The target is a DUF2158 domain-containing protein from Burkholderiales.

Target sequence: MSKNAYIHSKVVYREGDGPNIIIPKGPCEIEETAQDVTISWADGDTHGATAIPISDFKRYVASKAIEILEPKPA

Starting minibinder sequence: SLLFTIRFTFEGEPYRVRAYLEGDRIVALIVDANGRVVADDVIPDSDALEYTLPFRLRGKNVTFTFEYERRN

Predicted structure:
């Protein structure tokens, strides 16, 4: 189940042992799985997605770098 | 040597950025789903901590930003 979210400050991910890759600030979608959180976003004409550990996601939410947007019930 | 890969979708098709360290420079390529190189860029050595890869892909600006500290 995906949720709408907003990235307010620097959120990064890594591919393997590589450097931090920065997710653009702005709207994104969040999907929690059993082990991690998938974040997906649009950046102009591109779309990106990554999975980060749940602990990293919780830190970003606690620091307000990621804001989970409340859905309205249908 | 390969530094990183960024996966993305453009106009409904999968692409990858593949970035390599060659000496003091970062050479980055965009590769399509068939492995064909469709764009490239070279970032010279600098003291910056954040780098932006500005590509032109099929007439559109496509950019990616990463952190890298190349200090010994």
């Amino acid at each position: 189940m995906s949720k709408n979210a907003y990235i307010h400050s620097k959120v990064v991910y890594r591919e393997g042992d590589g450097p931090n890759i920065i997710i653009p600030k702005g709207p994104c979608e969040i999907e929690e799985t059993a082990q991690d959180v998938t974040i997906s976003w649009a950046d102009g004409d591109t779309h990106g997605a990554t999975a980060i550990p749940i602990s990293d996601f919780k830190r970003y939410v606690a620091s307000k770098a990621i804001e989970i947007l409340e859905p309205k019930p249908a | 040597s390969l530094l990183f890969t960024i996966r993305f979708t453009f106009e409904g098709e999968p692409y990858r950025v593949r970035a390599y360290l060659e000496g003091d420079r970062i050479v980055a390529l965009i590769v399509d789903a068939n492995g064909r190189v469709v764009a490239d860029d070279v970032i010279p050595d600098s003291d910056a901590l954040e780098y932006t890869l500005p590509f032109r892909l099929r007439g559109k600006n496509v950019t990616f930003t990463f952190e890298y500290e190349r200090r010994n």

All structures and binding outcomes here come from prediction, and none has been measured.

The first mutant carries E11K and T65S. The binder's Glu11, in a loop, only grazes target Asp45, while Thr65 on strand 6 pairs backbones with target Ile22 and rests against it. The mutant ranks better and becomes the running best, so both mutations carry forward. Ser65 keeps threonine's contacts, and Lys11 now lies against target Asp45 with a main-chain hydrogen bond. Removing a negative charge beside an aspartate plausibly helps, though neither mutation is tested alone.

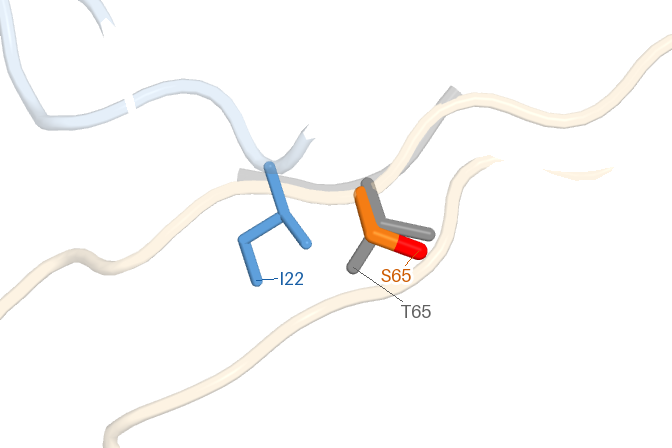
T65S beside target Ile22, with the old side chain gray, the new one orange and the target blue. Only one of the repeated predictions is pictured each time, with dashes for its possible hydrogen bonds; only those that persist from model to model count as bonds in the text.

K11R and K60R swap two lysines for arginine. Both face target Asp45, which Lys60 on strand 6 holds in a salt bridge. Predicted affinity is essentially unchanged, and the lysines stay. Arg60 keeps that bridge and Arg11 adds another, while binder Phe10 loses touch with target Thr46. An aspartate that already has a partner may gain little from a second.

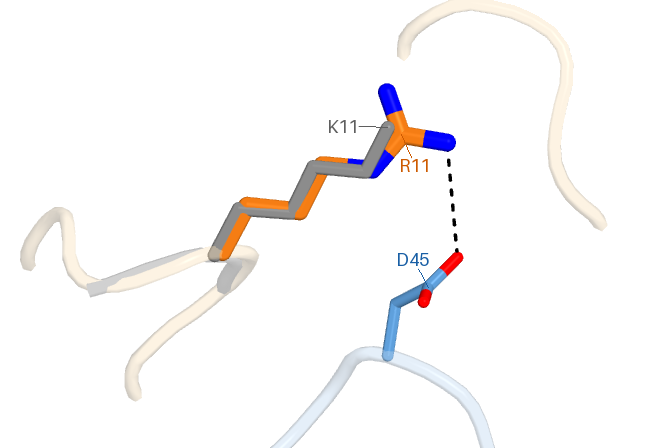
K11R beside target Asp45.

Next, S65I and E67Q alter strand 6. Ser65 sits on target Ile22; Glu67 also touches Ile22, forms a salt bridge with target Lys10, and binds target Asn20 through backbone pairing and a further hydrogen bond. This mutant scores far below the running best. Ile65 preserves serine's contacts, and Gln67 still bonds to Asn20 but lets go of Lys10 and Ile22. The lost charge pair is a likely cause, although the bulkier isoleucine may contribute.

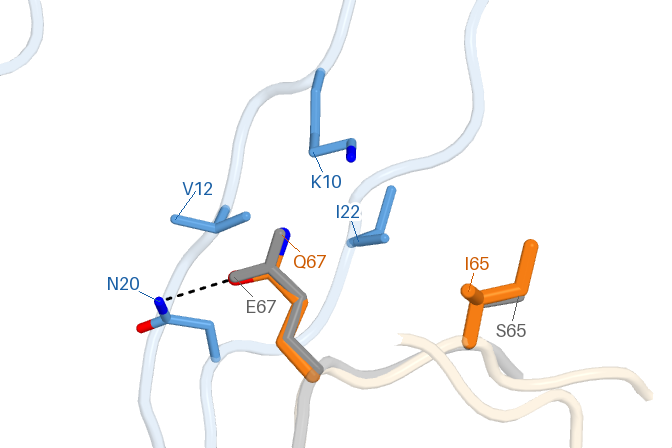
E67Q and S65I with target Lys10, Val12, Asn20 and Ile22.

I6G comes with E50D. Ile6 on strand 1 leans on target Ile21, and Glu50 on strand 5 bridges to target Lys10 while touching Ile22. The pair is predicted to destabilize the complex greatly. The shorter Asp50 retains both interactions, whereas Gly6 has no lasting contact. I suspect the glycine, which removes hydrophobic packing and generally suits strands poorly, but the two effects are not separated.

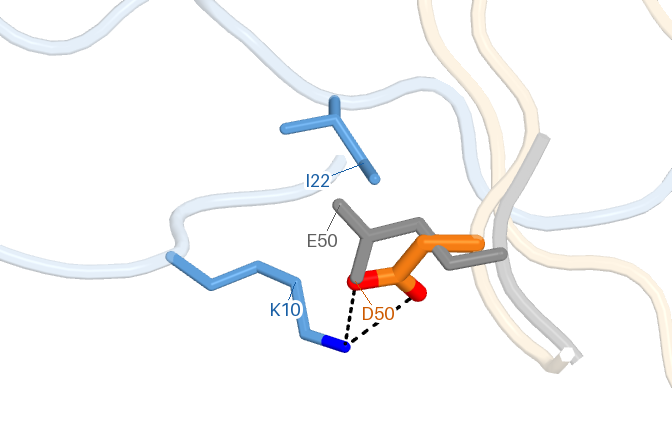
E50D with target Lys10 and Ile22.

E67I replaces only the glutamate that engages target Lys10, Asn20 and Ile22. Predicted affinity decreases. Ile67 maintains the backbone pairing and still lies against Asn20 and Ile22, but the salt bridge and the additional hydrogen bond are gone. Hydrophobic contact apparently cannot substitute for the carboxylate's polar interactions.

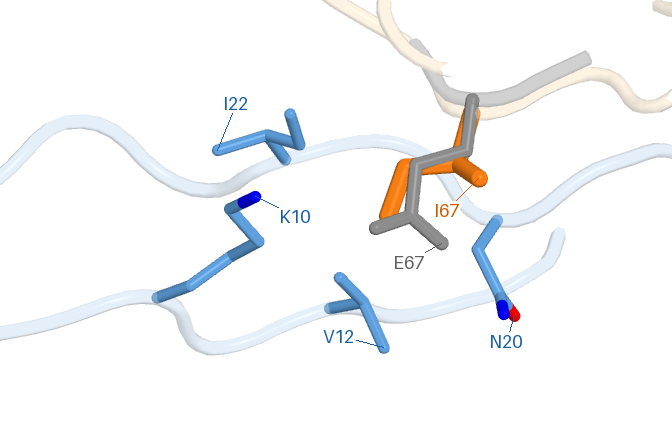
E67I among target Lys10, Val12, Asn20 and Ile22.

F4W enlarges the strand 1 ring that rests on target Pro19. The result ranks far worse. Trp4 covers both Gly18 and Pro19 of the target, and binder Phe66 also reaches Pro19, so the contacts do not explain the drop. Perhaps the indole is awkward to accommodate against this loop.

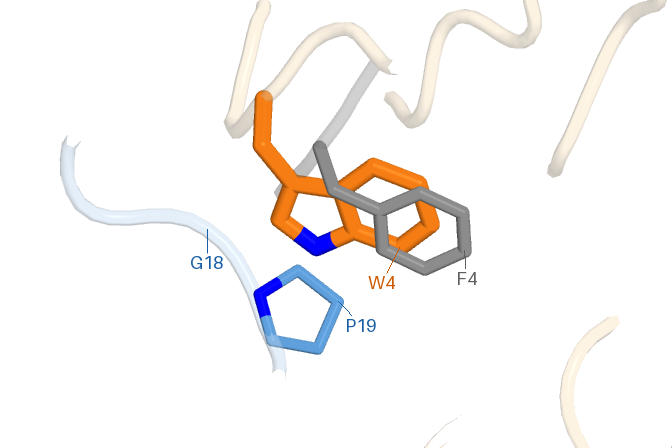
F4W beside target Gly18 and Pro19.

F66Y and E67Y put adjacent tyrosines on strand 6. Phe66 only brushes target Asn20, Ile21 and Ile22, while Glu67 holds target Lys10 and Asn20. This is expected to be a much weaker binder. Tyr66 meets target Pro19, and Tyr67 spreads across Lys10, Val12, Asn20 and Ile22. As with isoleucine, however, the salt bridge and the extra bond to Asn20 disappear, which probably accounts for part of the loss.

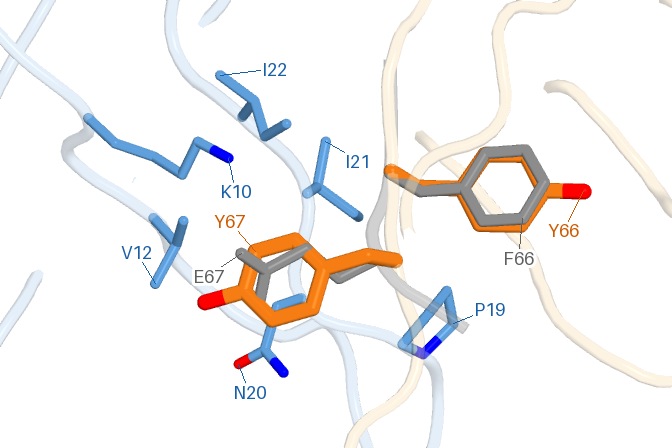
E67Y and F66Y with target Lys10, Val12 and Pro19 through Ile22.

T9I changes a strand 1 residue whose backbone pairs with target His47. It scores level with the running best and is not kept. Ile9 makes the same hydrogen bond, suggesting that either beta-branched side chain can support this main-chain contact.

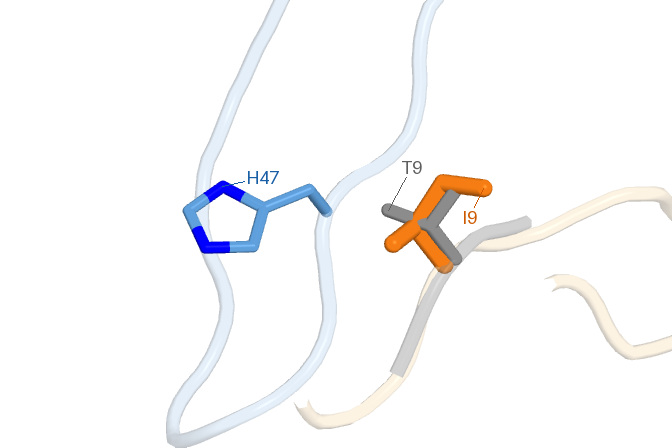
T9I beside target His47.

K60R now appears alone, at the lysine bridging to target Asp45. The ranking hardly moves, so Lys60 remains. Arginine forms the same salt bridge, and either positive group seems adequate.

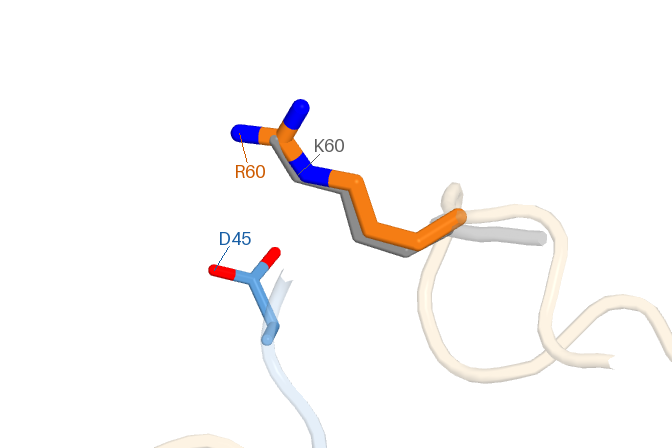
K60R beside target Asp45.

F4P and I6V change the strand 1 residues lying on target Pro19 and Ile21. Predicted affinity stays about the same, and neither mutation is adopted. The binder does shift, though: Pro4 makes a backbone hydrogen bond to target Tyr13, and Val6 nestles among target Tyr13, Ile21, Trp41 and Thr50. Binder Arg7 trades its salt bridge with target Glu15 for backbone pairing with Ala49, and binder Lys11 leaves target Asp45. Gains and losses appear to cancel in this different arrangement.

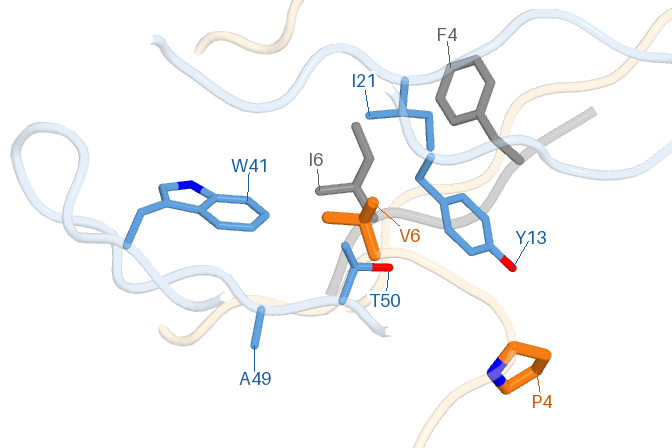
I6V and F4P with target Tyr13, Ile21, Trp41, Ala49 and Thr50, the old binder superimposed on the new pose.

In F10Y with E50V, the residues replaced are Phe10 on strand 1, which contacts target Asp45 and Thr46, and Glu50, a partner of target Lys10 and Ile22. The mutant ranks much worse. Tyr10 keeps the ring's contacts and Val50 still touches Ile22, but its link to Lys10 is broken. That missing salt bridge is the simplest explanation, though a cost from the new hydroxyl cannot be excluded.

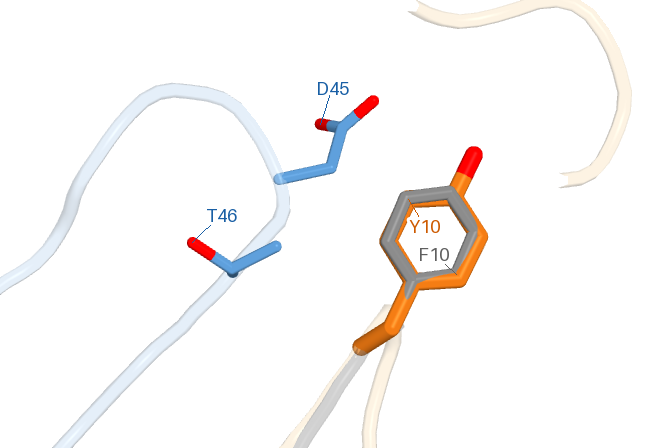
F10Y beside target Asp45 and Thr46.

E50Y and E67K together replace both glutamates that pair with target Lys10. Predicted affinity decreases sharply. The binder cannot be placed reliably on the target, so there are no new contacts to interpret. Removing both acids and putting a positive charge near Lys10 would plausibly turn attraction into repulsion.

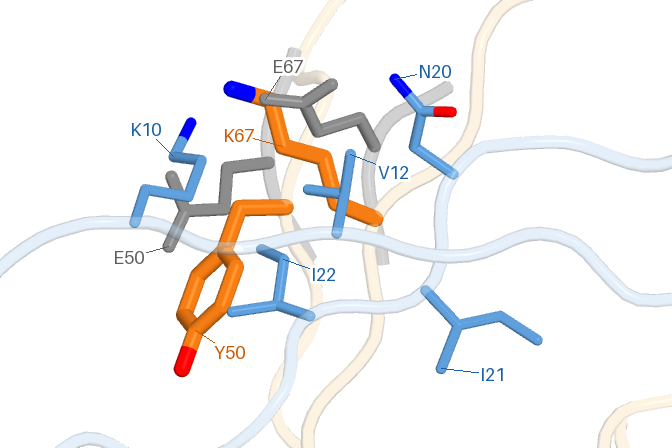
E67K and E50Y superimposed on the earlier design's pose, with target Lys10, Val12, Asn20, Ile21 and Ile22.

L3Q accompanies E67R. Leu3 on strand 1 skims target Gly18 and Pro19, and Glu67 has its bonds to target Lys10 and Asn20. The combination scores below the running best. Gln3 hardly reaches Gly18, while Arg67 keeps the backbone pairing but brings its positive charge close to Lys10. Losing the glutamate's polar contacts again fits the outcome, although Gln3 could play a part.

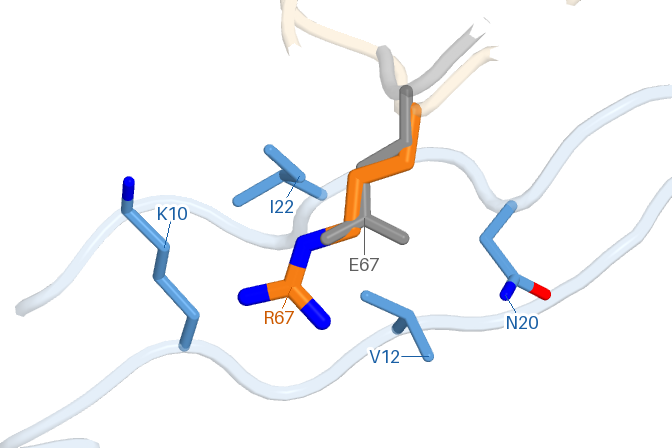
E67R among target Lys10, Val12, Asn20 and Ile22.

P54T replaces a strand 5 proline that has no persistent contact with the target. It is predicted to stabilize the complex, and this mutant becomes the running best. Thr54 does not engage the target either, but binder Phe64 now meets target Thr46 in place of binder Phe10 and Val62. Threonine restores a backbone NH and favors strands, so the benefit may come indirectly, through a more regular sheet.

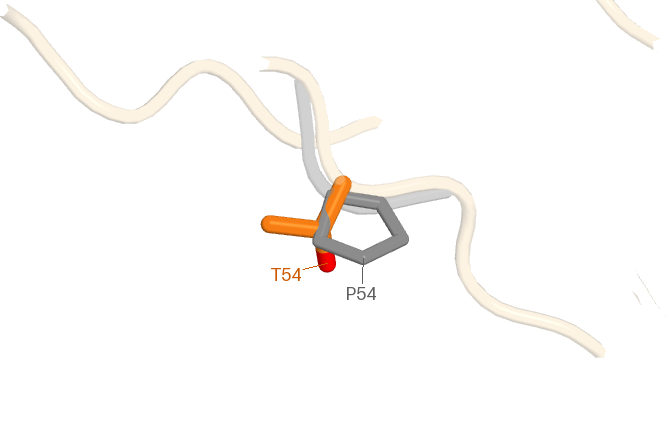
P54T, with no target residue near enough to draw.

G35D adds an acid at a binder loop position that makes no stable target contact. The mutant ranks alongside the running best, and glycine is retained. Asp35 likewise finds no partner on the target, presumably why it matters so little.

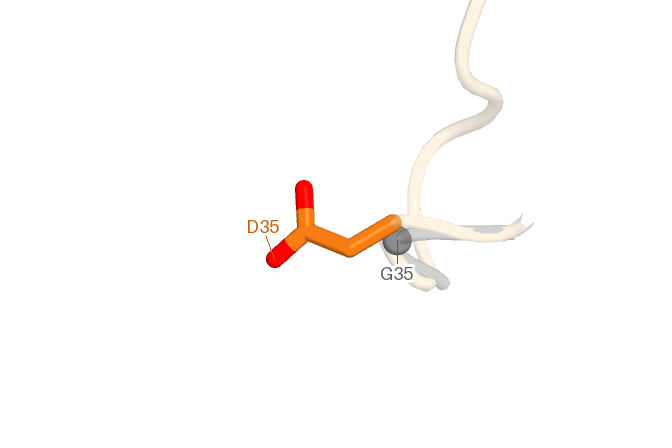
G35D, with no target residue within drawing range.

D45N neutralizes the binder's own Asp45, a loop residue with no sustained target contact. The mutant is expected to be a weaker binder and is set aside. Asn45 also stays out of the interface, and the only addition is binder Leu3 touching target Pro19, so the contacts leave this result unexplained.

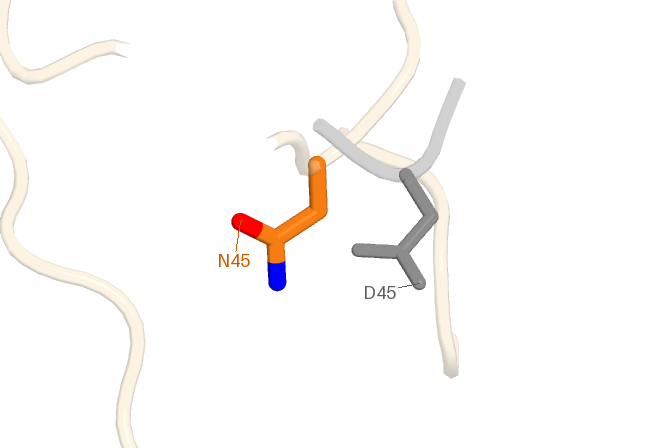
Binder D45N, with no target residue close enough to show.

The best design overall carries E11K, T65S and P54T. It ranks far better than the starting design, and its interface is predicted with confidence.

Final sequence: SLLFTIRFTFKGEPYRVRAYLEGDRIVALIVDANGRVVADDVIPDSDALEYTLTFRLRGKNVTFSFEYERRN

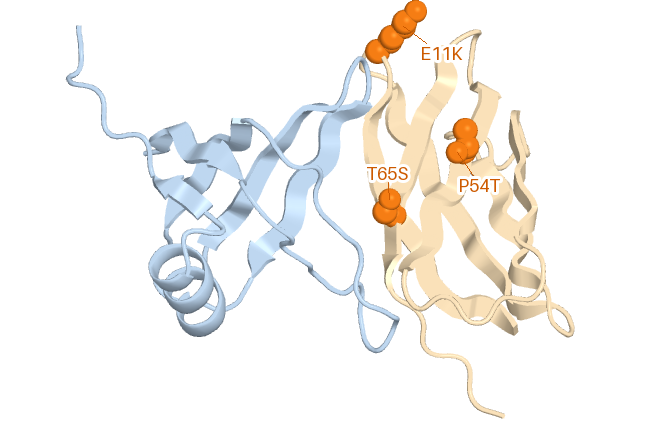
The final complex, with the target pale blue, the binder pale orange and the side chains that differ from the start as orange spheres.

The predictions favor a binder that pairs its backbone with two stretches of the target: binder positions 65 and 67 with target Ile22 and Asn20, and positions 9 and 11 with target His47 and Asp45. Around these bonds, they favor complementary charges. Target Lys10 is best met by Glu67, since every mutant replacing it ranks worse, and probably by Glu50, which is only ever changed alongside another residue. Near target Asp45, lysine or arginine serves at binder positions 11 and 60, while binder Arg7 pairs with target Glu15.

The favored packing puts binder Phe4 on target Pro19, Ile6 on Ile21, Phe10 on Asp45, and Phe8 and Phe64 on Thr46. Outside the interface, the predictions prefer threonine to proline at binder position 54 and aspartate to asparagine at 45. They argue against tryptophan at 4, probably glycine at 6, and above all giving up the acids around target Lys10, even for a side chain that touches more of the target.